Biochemist: A lone histidine sits in a loop of chelonianin, from the loggerhead turtle Caretta caretta, within the site addressed by a 93-residue helical minibinder.

The target sequence is: QGDKRDICRLPPEQGPCKGRIPRYFYNPASRMCESFIYGGCKGNKNNFKTKAECVRACRPPERPGVCPKTSGPGICLHGCDSDSDCKEGQKCCFDGCGYICLTVAPSGSP

The starting binder is: MSKKLLRLLRNSRKIIRMILKDPDLRRLASKRDRRDAEKLEKALKRAIKNPKDVAYGAYVIEVTVNFIERFVGKNPEARKKLRKQIEKVIDAQ

The predicted pose of the binder on its target:
């Protein structure tokens, strides 16, 4: 139980095998899921095949600001997995059926 | 709806339709890209047909621009083919 929660603090480990496999890990210093090259064997559990899996497991903190209410029906895209997938000033927002990057006001607006 | 917003919607819809219909662009689109483009085309059509709903139009434009930027970012060949159309939408913001 505690080890499962602590995996997000483990360093990314390439391991001793000579593969060059793109994987994702949570970087607690940047508070983002980032890519690294995995060797194919050993390593640790801070190692995910997709960015979405990393985000679900380690839940990076959200950017400040509030997602706007969508006007009308949602478009239902899979445009982002986390706020870090979006340009500065945007958040990854749920539109009723999918996730998209939307511009938000800075915290303390006005 | 402002004339500028309506032009952005129409120009954006043209880009999405080119991605869906032009063989060179369609080949570059993943299965998910094609599904997303179809959803965007419908949303753009709805926004154009409802010009008084400025908030929906602005919302659809922002989502469409993000899609286009991502699509051409991962497909440099698409950036070249869509250059003129993208200038009318992305550079106009």
């Amino acid at each position: 139980q505690g080890d499962k929660r602590d995996i997000c603090r483990l360093p990314p480990e390439q391991g001793p095998c000579k593969g060059r496999i793109p994987r994702y890990f949570y970087n607690p210093a940047s508070r983002m899921c980032e890519s690294f090259i995995y060797g194919g064997c050993k390593g640790n559990k801070n190692n995910f095949k997709t960015k979405a899996e990393c985000v679900r497991a380690c839940r990076p903190p959200e950017r400040p600001g509030v997602c706007p209410k969508t006007s009308g029906p949602g478009i239902c895209l899979h445009g982002c997995d986390s706020d870090s997938d979006c340009k500065e000033g945007q958040k990854c927002c749920f539109d009723g059926c999918g996730y998209i990057c939307l511009t938000v006001a800075p915290s303390g607006s006005p | 709806m402002s004339k500028k917003l309506l032009r952005l919607l129409r120009n954006s819809r043209k880009i999405i339709r080119m991605i869906l219909k032009d063989p060179d662009l369609r080949r570059l689109a993943s299965k998910r890209d094609r599904r997303d483009a179809e959803k965007l085309e419908k949303a753009l059509k709805r926004a154009i047909k409802n010009p008084k709903d400025v908030a929906y139009g602005a919302y659809v434009i922002e989502v469409t621009v993000n899609f286009i930027e991502r699509f051409v970012g991962k497909n440099p060949e698409a950036r070249k083919k869509l250059r003129k159309q993208i200038e009318k939408v992305i550079d106009a913001q």

How do they meet?

Structural biologist: All structures and binding outcomes here are computed, and none is measured. The binder's third helix follows the target loop from Pro73 to His78. Its fourth helix covers target Ile75, Ile100 and Leu102, with polar contacts around them. Each candidate is compared with the reference, the best design so far.

Biochemist: What does p.Arg32Asn/p.Asp36Ile/p.Ala55Met do to the starting binder?

Structural biologist: The modelled interface deteriorates. In the reference, binder Arg32 rests against target His78 and hydrogen-bonds to it, Asp36 lies on target Leu77, and Ala55 grazes target Ser71. The candidate cannot be placed reliably, so its contacts are unknown and no single mutation takes the blame.

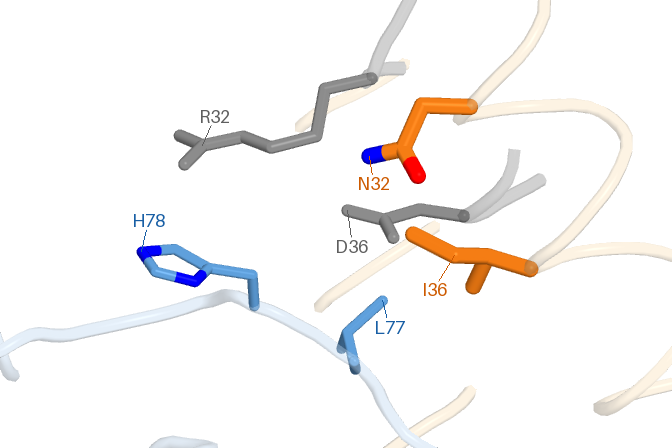
Binder p.Asp36Ile and p.Arg32Asn, with old side chains in gray, new ones in orange, and target Leu77 and His78 in blue. Each close-up shows one of several predicted models, with close polar atoms joined by dashes; only those that persist from model to model count as bonds in the text.

Biochemist: What about p.Arg32Leu/p.Arg46Phe/p.Tyr56Met?

Structural biologist: This candidate is far less likely to bind, by the model. Leucine's side chain cannot replace the hydrogen bond to target His78, and binder Arg46 and Tyr56, which both lean on target Pro73, change too. Disturbing both ends of that stretch may be the cause, but there is no dependable arrangement to inspect.

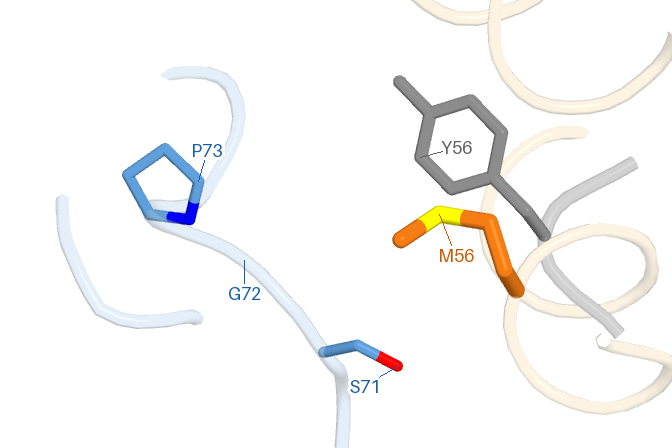
Binder p.Tyr56Met with target Ser71, Gly72 and Pro73.

Biochemist: How does p.Lys14Glu/p.Tyr59Phe fare?

Structural biologist: The modelled interface improves, and this becomes the reference. On the fourth helix, Phe59 keeps the tyrosine's packing against target Thr70, Ile75, Ile100 and Leu102, while giving up a hydrogen bond to target Asp95. A plain ring may suit this largely nonpolar patch better. Position 14, on the first helix, makes no lasting contact either way, but neither mutation is tested alone.

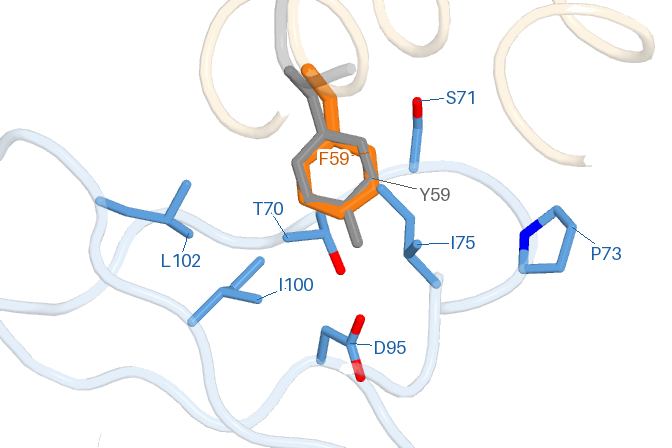
Binder p.Tyr59Phe with target residues including Ile75, Asp95, Ile100 and Leu102.

Biochemist: And p.Asp53Asn/p.Asn66Thr/p.Arg70Asn?

Structural biologist: Binding becomes less likely, by the model. Binder Asn66 hydrogen-bonds to target Gln90 and the Cys101 backbone, whereas threonine only sits against target Leu102, perhaps lacking the amide's reach. Binder position 53 also loses a faint touch on target Ser71, and position 70 brushes target Lys87 instead of Gly79, so the cause may be shared.

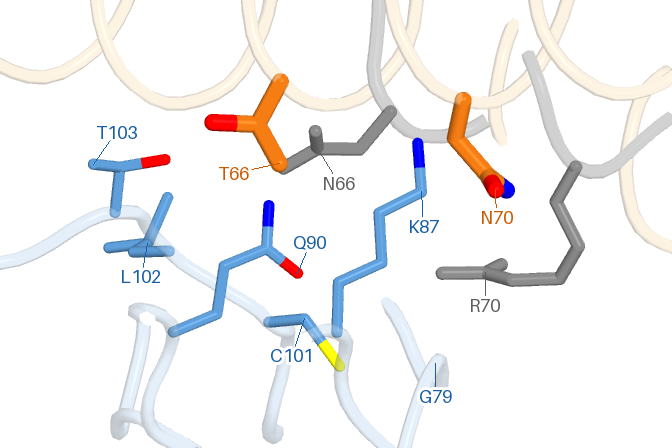
Binder p.Asn66Thr and p.Arg70Asn with target residues including Lys87, Gln90, Cys101 and Leu102.

Biochemist: What comes of p.Lys39Leu, on the third helix?

Structural biologist: The modelled interface deteriorates. Lysine lies along target Cys76 and Leu77 and donates a hydrogen bond to the Cys76 backbone. Leucine keeps only the Leu77 contact. Binder Arg35 now bonds to that backbone, but apparently cannot make up for lysine's combination of a nonpolar stem and a polar tip.

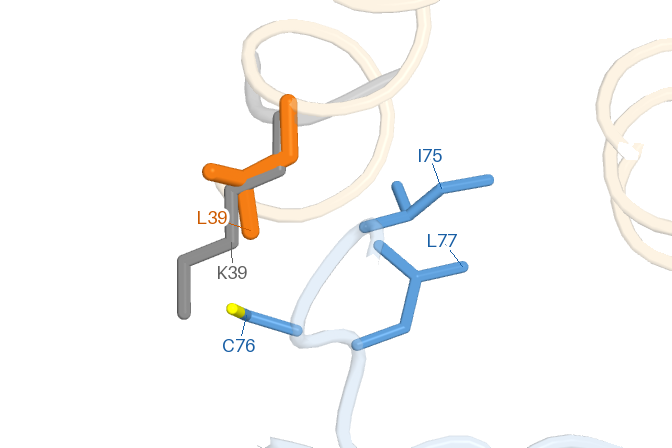
Binder p.Lys39Leu with target Ile75, Cys76 and Leu77.

Biochemist: What happens with p.Tyr56Met/p.Val63Trp?

Structural biologist: By the model, it is much less likely to bind. Binder Tyr56 normally covers target Gly72 and Pro73, while Val63 fits against target Ile75 and Ile100. Tryptophan may be too large there, though losing the tyrosine ring could also matter. No trustworthy complex emerges to settle it.

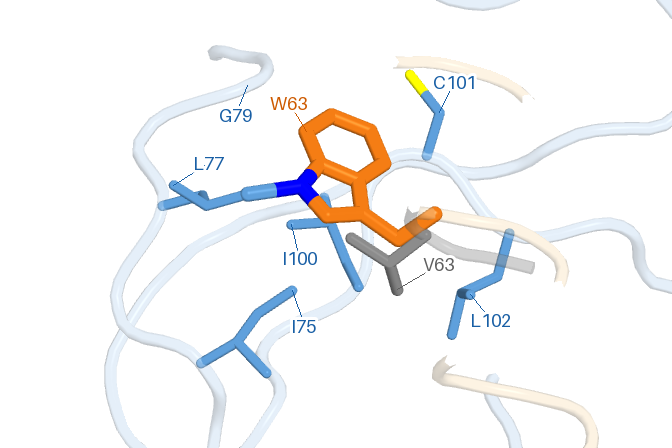
Binder p.Val63Trp with target residues including Ile75, Leu77 and Ile100.

Biochemist: And with p.Tyr56Gln/p.Glu62Phe?

Structural biologist: The modelled interface deteriorates sharply, leaving the binder's placement uncertain. Binder Glu62 hydrogen-bonds to both the side chain and backbone of target Thr103, which a phenyl ring cannot do. The ring over target Pro73 disappears again too, but Tyr56 changes only alongside other residues, so its share is unclear.

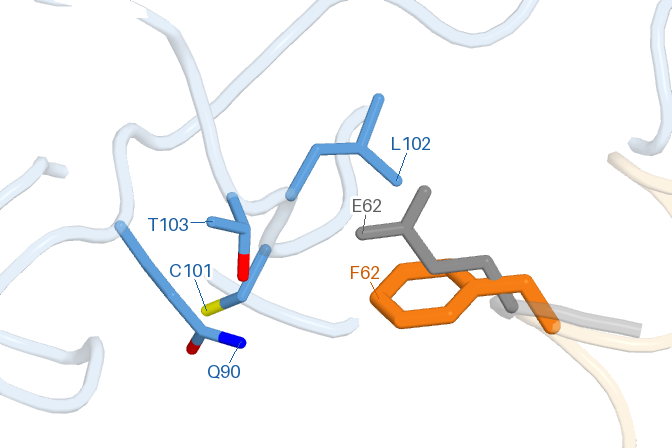
Binder p.Glu62Phe with target Gln90, Cys101, Leu102 and Thr103.

Biochemist: What does p.Val60Tyr do?

Structural biologist: It makes binding far less likely, by the model. This fourth-helix valine only skims target Ile75, yet with tyrosine no reliable docking appears. The larger ring may crowd the target loop or the binder's own helices. A light contact need not mean spare room.

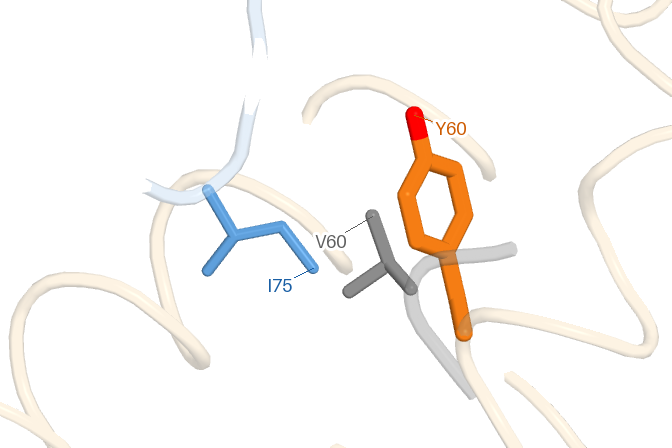
Binder p.Val60Tyr with target Ile75.

Biochemist: How about p.Asp36Asn?

Structural biologist: The modelled interface improves, and the mutation joins the reference. Asparagine stays against target Leu77 and adds a hydrogen bond to the His78 backbone. It is about the size of aspartate but can donate hydrogen bonds, which plausibly suits an exposed loop backbone. Elsewhere, binder Arg70 gains bonds to the backbones of target Gly79 and Asp85, while binder Lys39 and Leu40 lose some packing.

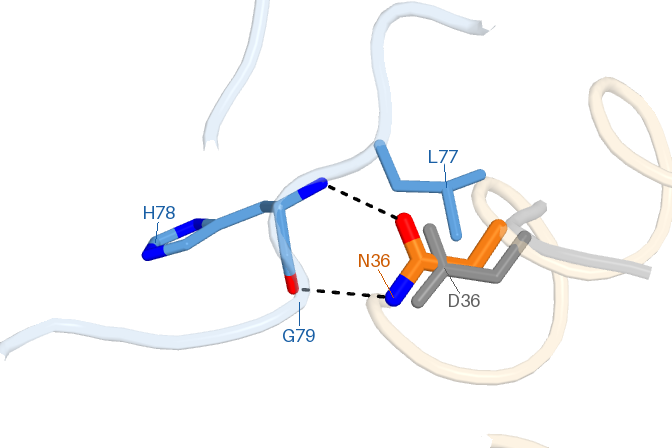
Binder p.Asp36Asn with target Leu77, His78 and Gly79.

Biochemist: What follows from p.Asn11His/p.Ala58Glu?

Structural biologist: The modelled interface holds about level, so the reference stays. Neither position, on the first and fourth helices respectively, engages the target steadily before or after. Some packing appears elsewhere, including binder Leu40 against target Ile75, without evident benefit.

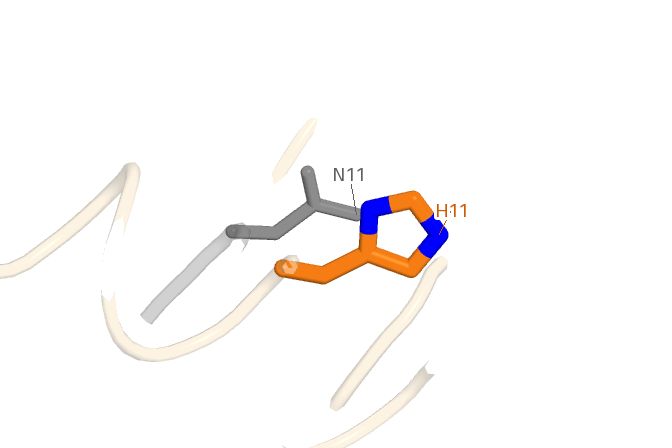
Binder p.Asn11His, with no target residue near enough to draw.

Biochemist: And p.Gln85Asn/p.Glu87Lys/p.Lys88Arg, on the binder's fifth helix?

Structural biologist: The candidate is about as likely to bind, by the model, and is not kept. Old and new side chains alike lack stable target contacts, which probably explains why even a charge reversal is tolerated.

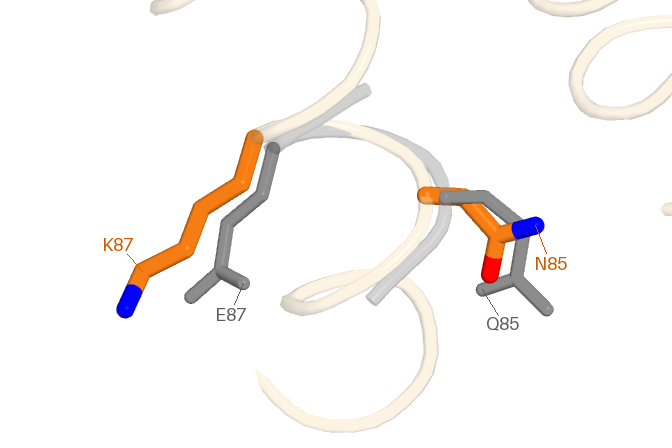
Binder p.Gln85Asn and p.Glu87Lys, with no target residue in drawing range.

Biochemist: What about the combination p.Asn11His/p.Gln85Asn/p.Lys88Arg?

Structural biologist: The modelled interface is essentially no better or worse, and the reference stands. These positions still have no regular partner on the target. Binder Arg32 picks up a salt bridge to target Asp81, but that brings no clear gain.

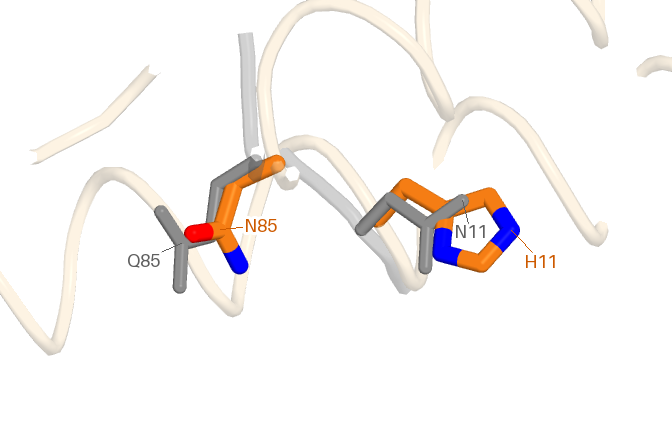
Binder p.Asn11His and p.Gln85Asn, with no target residue close enough to show.

Biochemist: How does p.Asn36Ser/p.Asn66His turn out?

Structural biologist: The modelled interface deteriorates greatly. Binder Ser36 loses the bond to the target His78 backbone and hardly reaches Leu77. Binder His66 rests on target Cys101 without the former bonds to its backbone and to Gln90. Serine may be too short and histidine poorly shaped to replace these amides, although their effects cannot be separated.

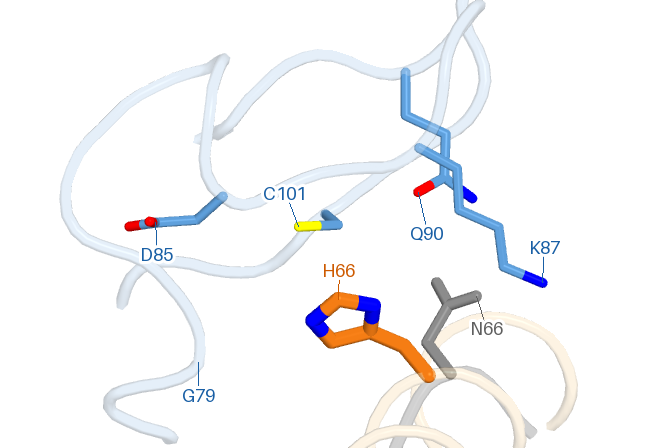
Binder p.Asn66His with target residues including Gln90 and Cys101.

Biochemist: What is the effect of p.Lys31Pro?

Structural biologist: By the model, the likelihood of binding hardly moves, so the reference remains. Neither residue has a steady target contact, and proline is probably tolerated because it lies near the start of the third helix. The bridge from binder Arg32 to target Asp81 appears again, while binder Arg70 loses its bond to target Asp85.

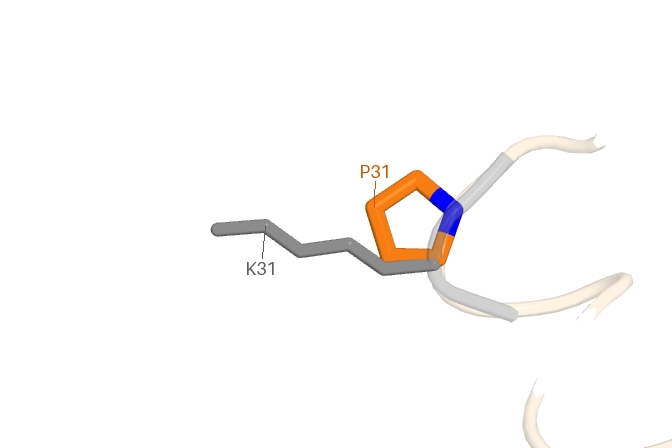
Binder p.Lys31Pro, with no target residue near enough to draw.

Biochemist: And p.Lys31Pro/p.Ala58Glu/p.Ile61Met?

Structural biologist: The modelled interface improves slightly, and all three mutations enter the reference. None of these positions touches the target consistently, before or after. Binder Arg32 gains the bridge to target Asp81, but so it does in candidates that show no gain, so the contacts leave this result unexplained. Met61, on the fourth helix, is the new ingredient, though it is not tested alone.

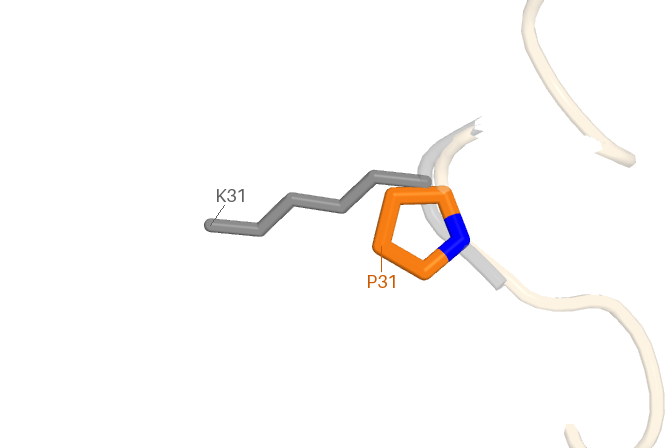
Binder p.Lys31Pro, with no target residue in drawing range.

Biochemist: What does p.Arg32His do?

Structural biologist: The candidate is less likely to bind, by the model. The new histidine preserves the packing and backbone hydrogen bond at target His78 but loses the salt bridge to Asp81. Being shorter and mostly uncharged, it probably cannot serve both partners as arginine does. Binder Leu40 also shifts from target Leu77 to Ile75, so the bridge may not be the whole explanation.

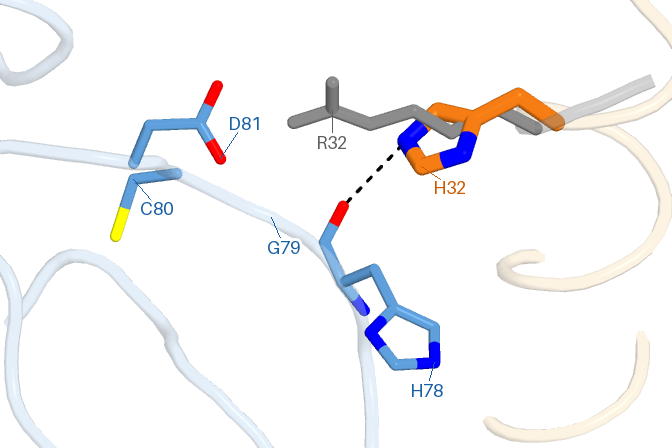
Binder p.Arg32His with target His78, Gly79, Cys80 and Asp81.

Biochemist: How about p.Arg32His/p.Arg46Met/p.Glu69Trp?

Structural biologist: Here the modelled interface deteriorates severely. Binder His32 again misses target Asp81, and Met46 scarcely reaches target Pro73, where arginine rests. Binder Trp69 lies against target Lys87 without glutamate's salt bridge. The larger drop suggests an added cost from position 46, position 69 or both.

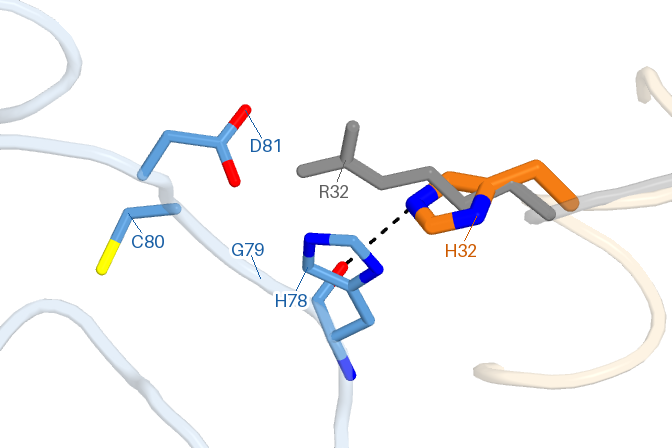
Binder p.Arg32His beside target His78, Gly79, Cys80 and Asp81.

Biochemist: Which design comes out best overall?

Structural biologist: The one carrying p.Lys14Glu/p.Lys31Pro/p.Asp36Asn/p.Ala58Glu/p.Tyr59Phe/p.Ile61Met. By the model, it is far more likely to bind than the starting design, and its interface is predicted with moderate confidence.

Its sequence is: MSKKLLRLLRNSREIIRMILKDPDLRRLASPRDRRNAEKLEKALKRAIKNPKDVAYGEFVMEVTVNFIERFVGKNPEARKKLRKQIEKVIDAQ

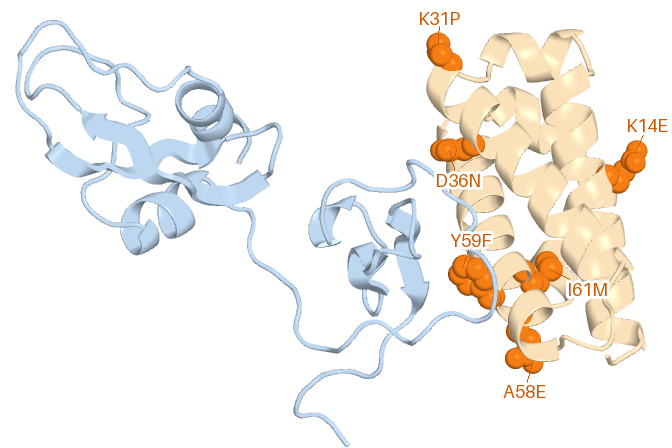
The whole final complex, with the target pale blue, the binder pale orange, and side chains that differ from the start as orange spheres.

Biochemist: So what does this target want from a binder?

Structural biologist: The predictions favor a closely fitted nonpolar centre. Binder Phe59 and Val63 together cover target Ile75, Leu77, Ile100 and Leu102, helped along the loop by binder Leu40 and Ala43. The long Arg46 and aromatic Tyr56 lie against target Pro73.

Around that centre, they favor polar side chains that reach the target's backbone: binder Asn36 to His78, Lys39 to Cys76, Glu62 to Thr103, Asn66 to Cys101, and Arg70 to Gly79 and Asp85. Opposite charges complete the interface, with binder Arg32 facing target Asp81 and binder Glu69 facing target Lys87.

Single mutations give the clearest guidance: keep arginine at binder position 32, prefer a neutral amide to aspartate at 36, retain lysine's polar tip at 39, and avoid a large ring at 60. Less directly, the combined mutations argue against bulk at 63, removing the ring at 56, and trading the hydrogen bonds or salt bridge at 62, 66 and 69 for packing alone.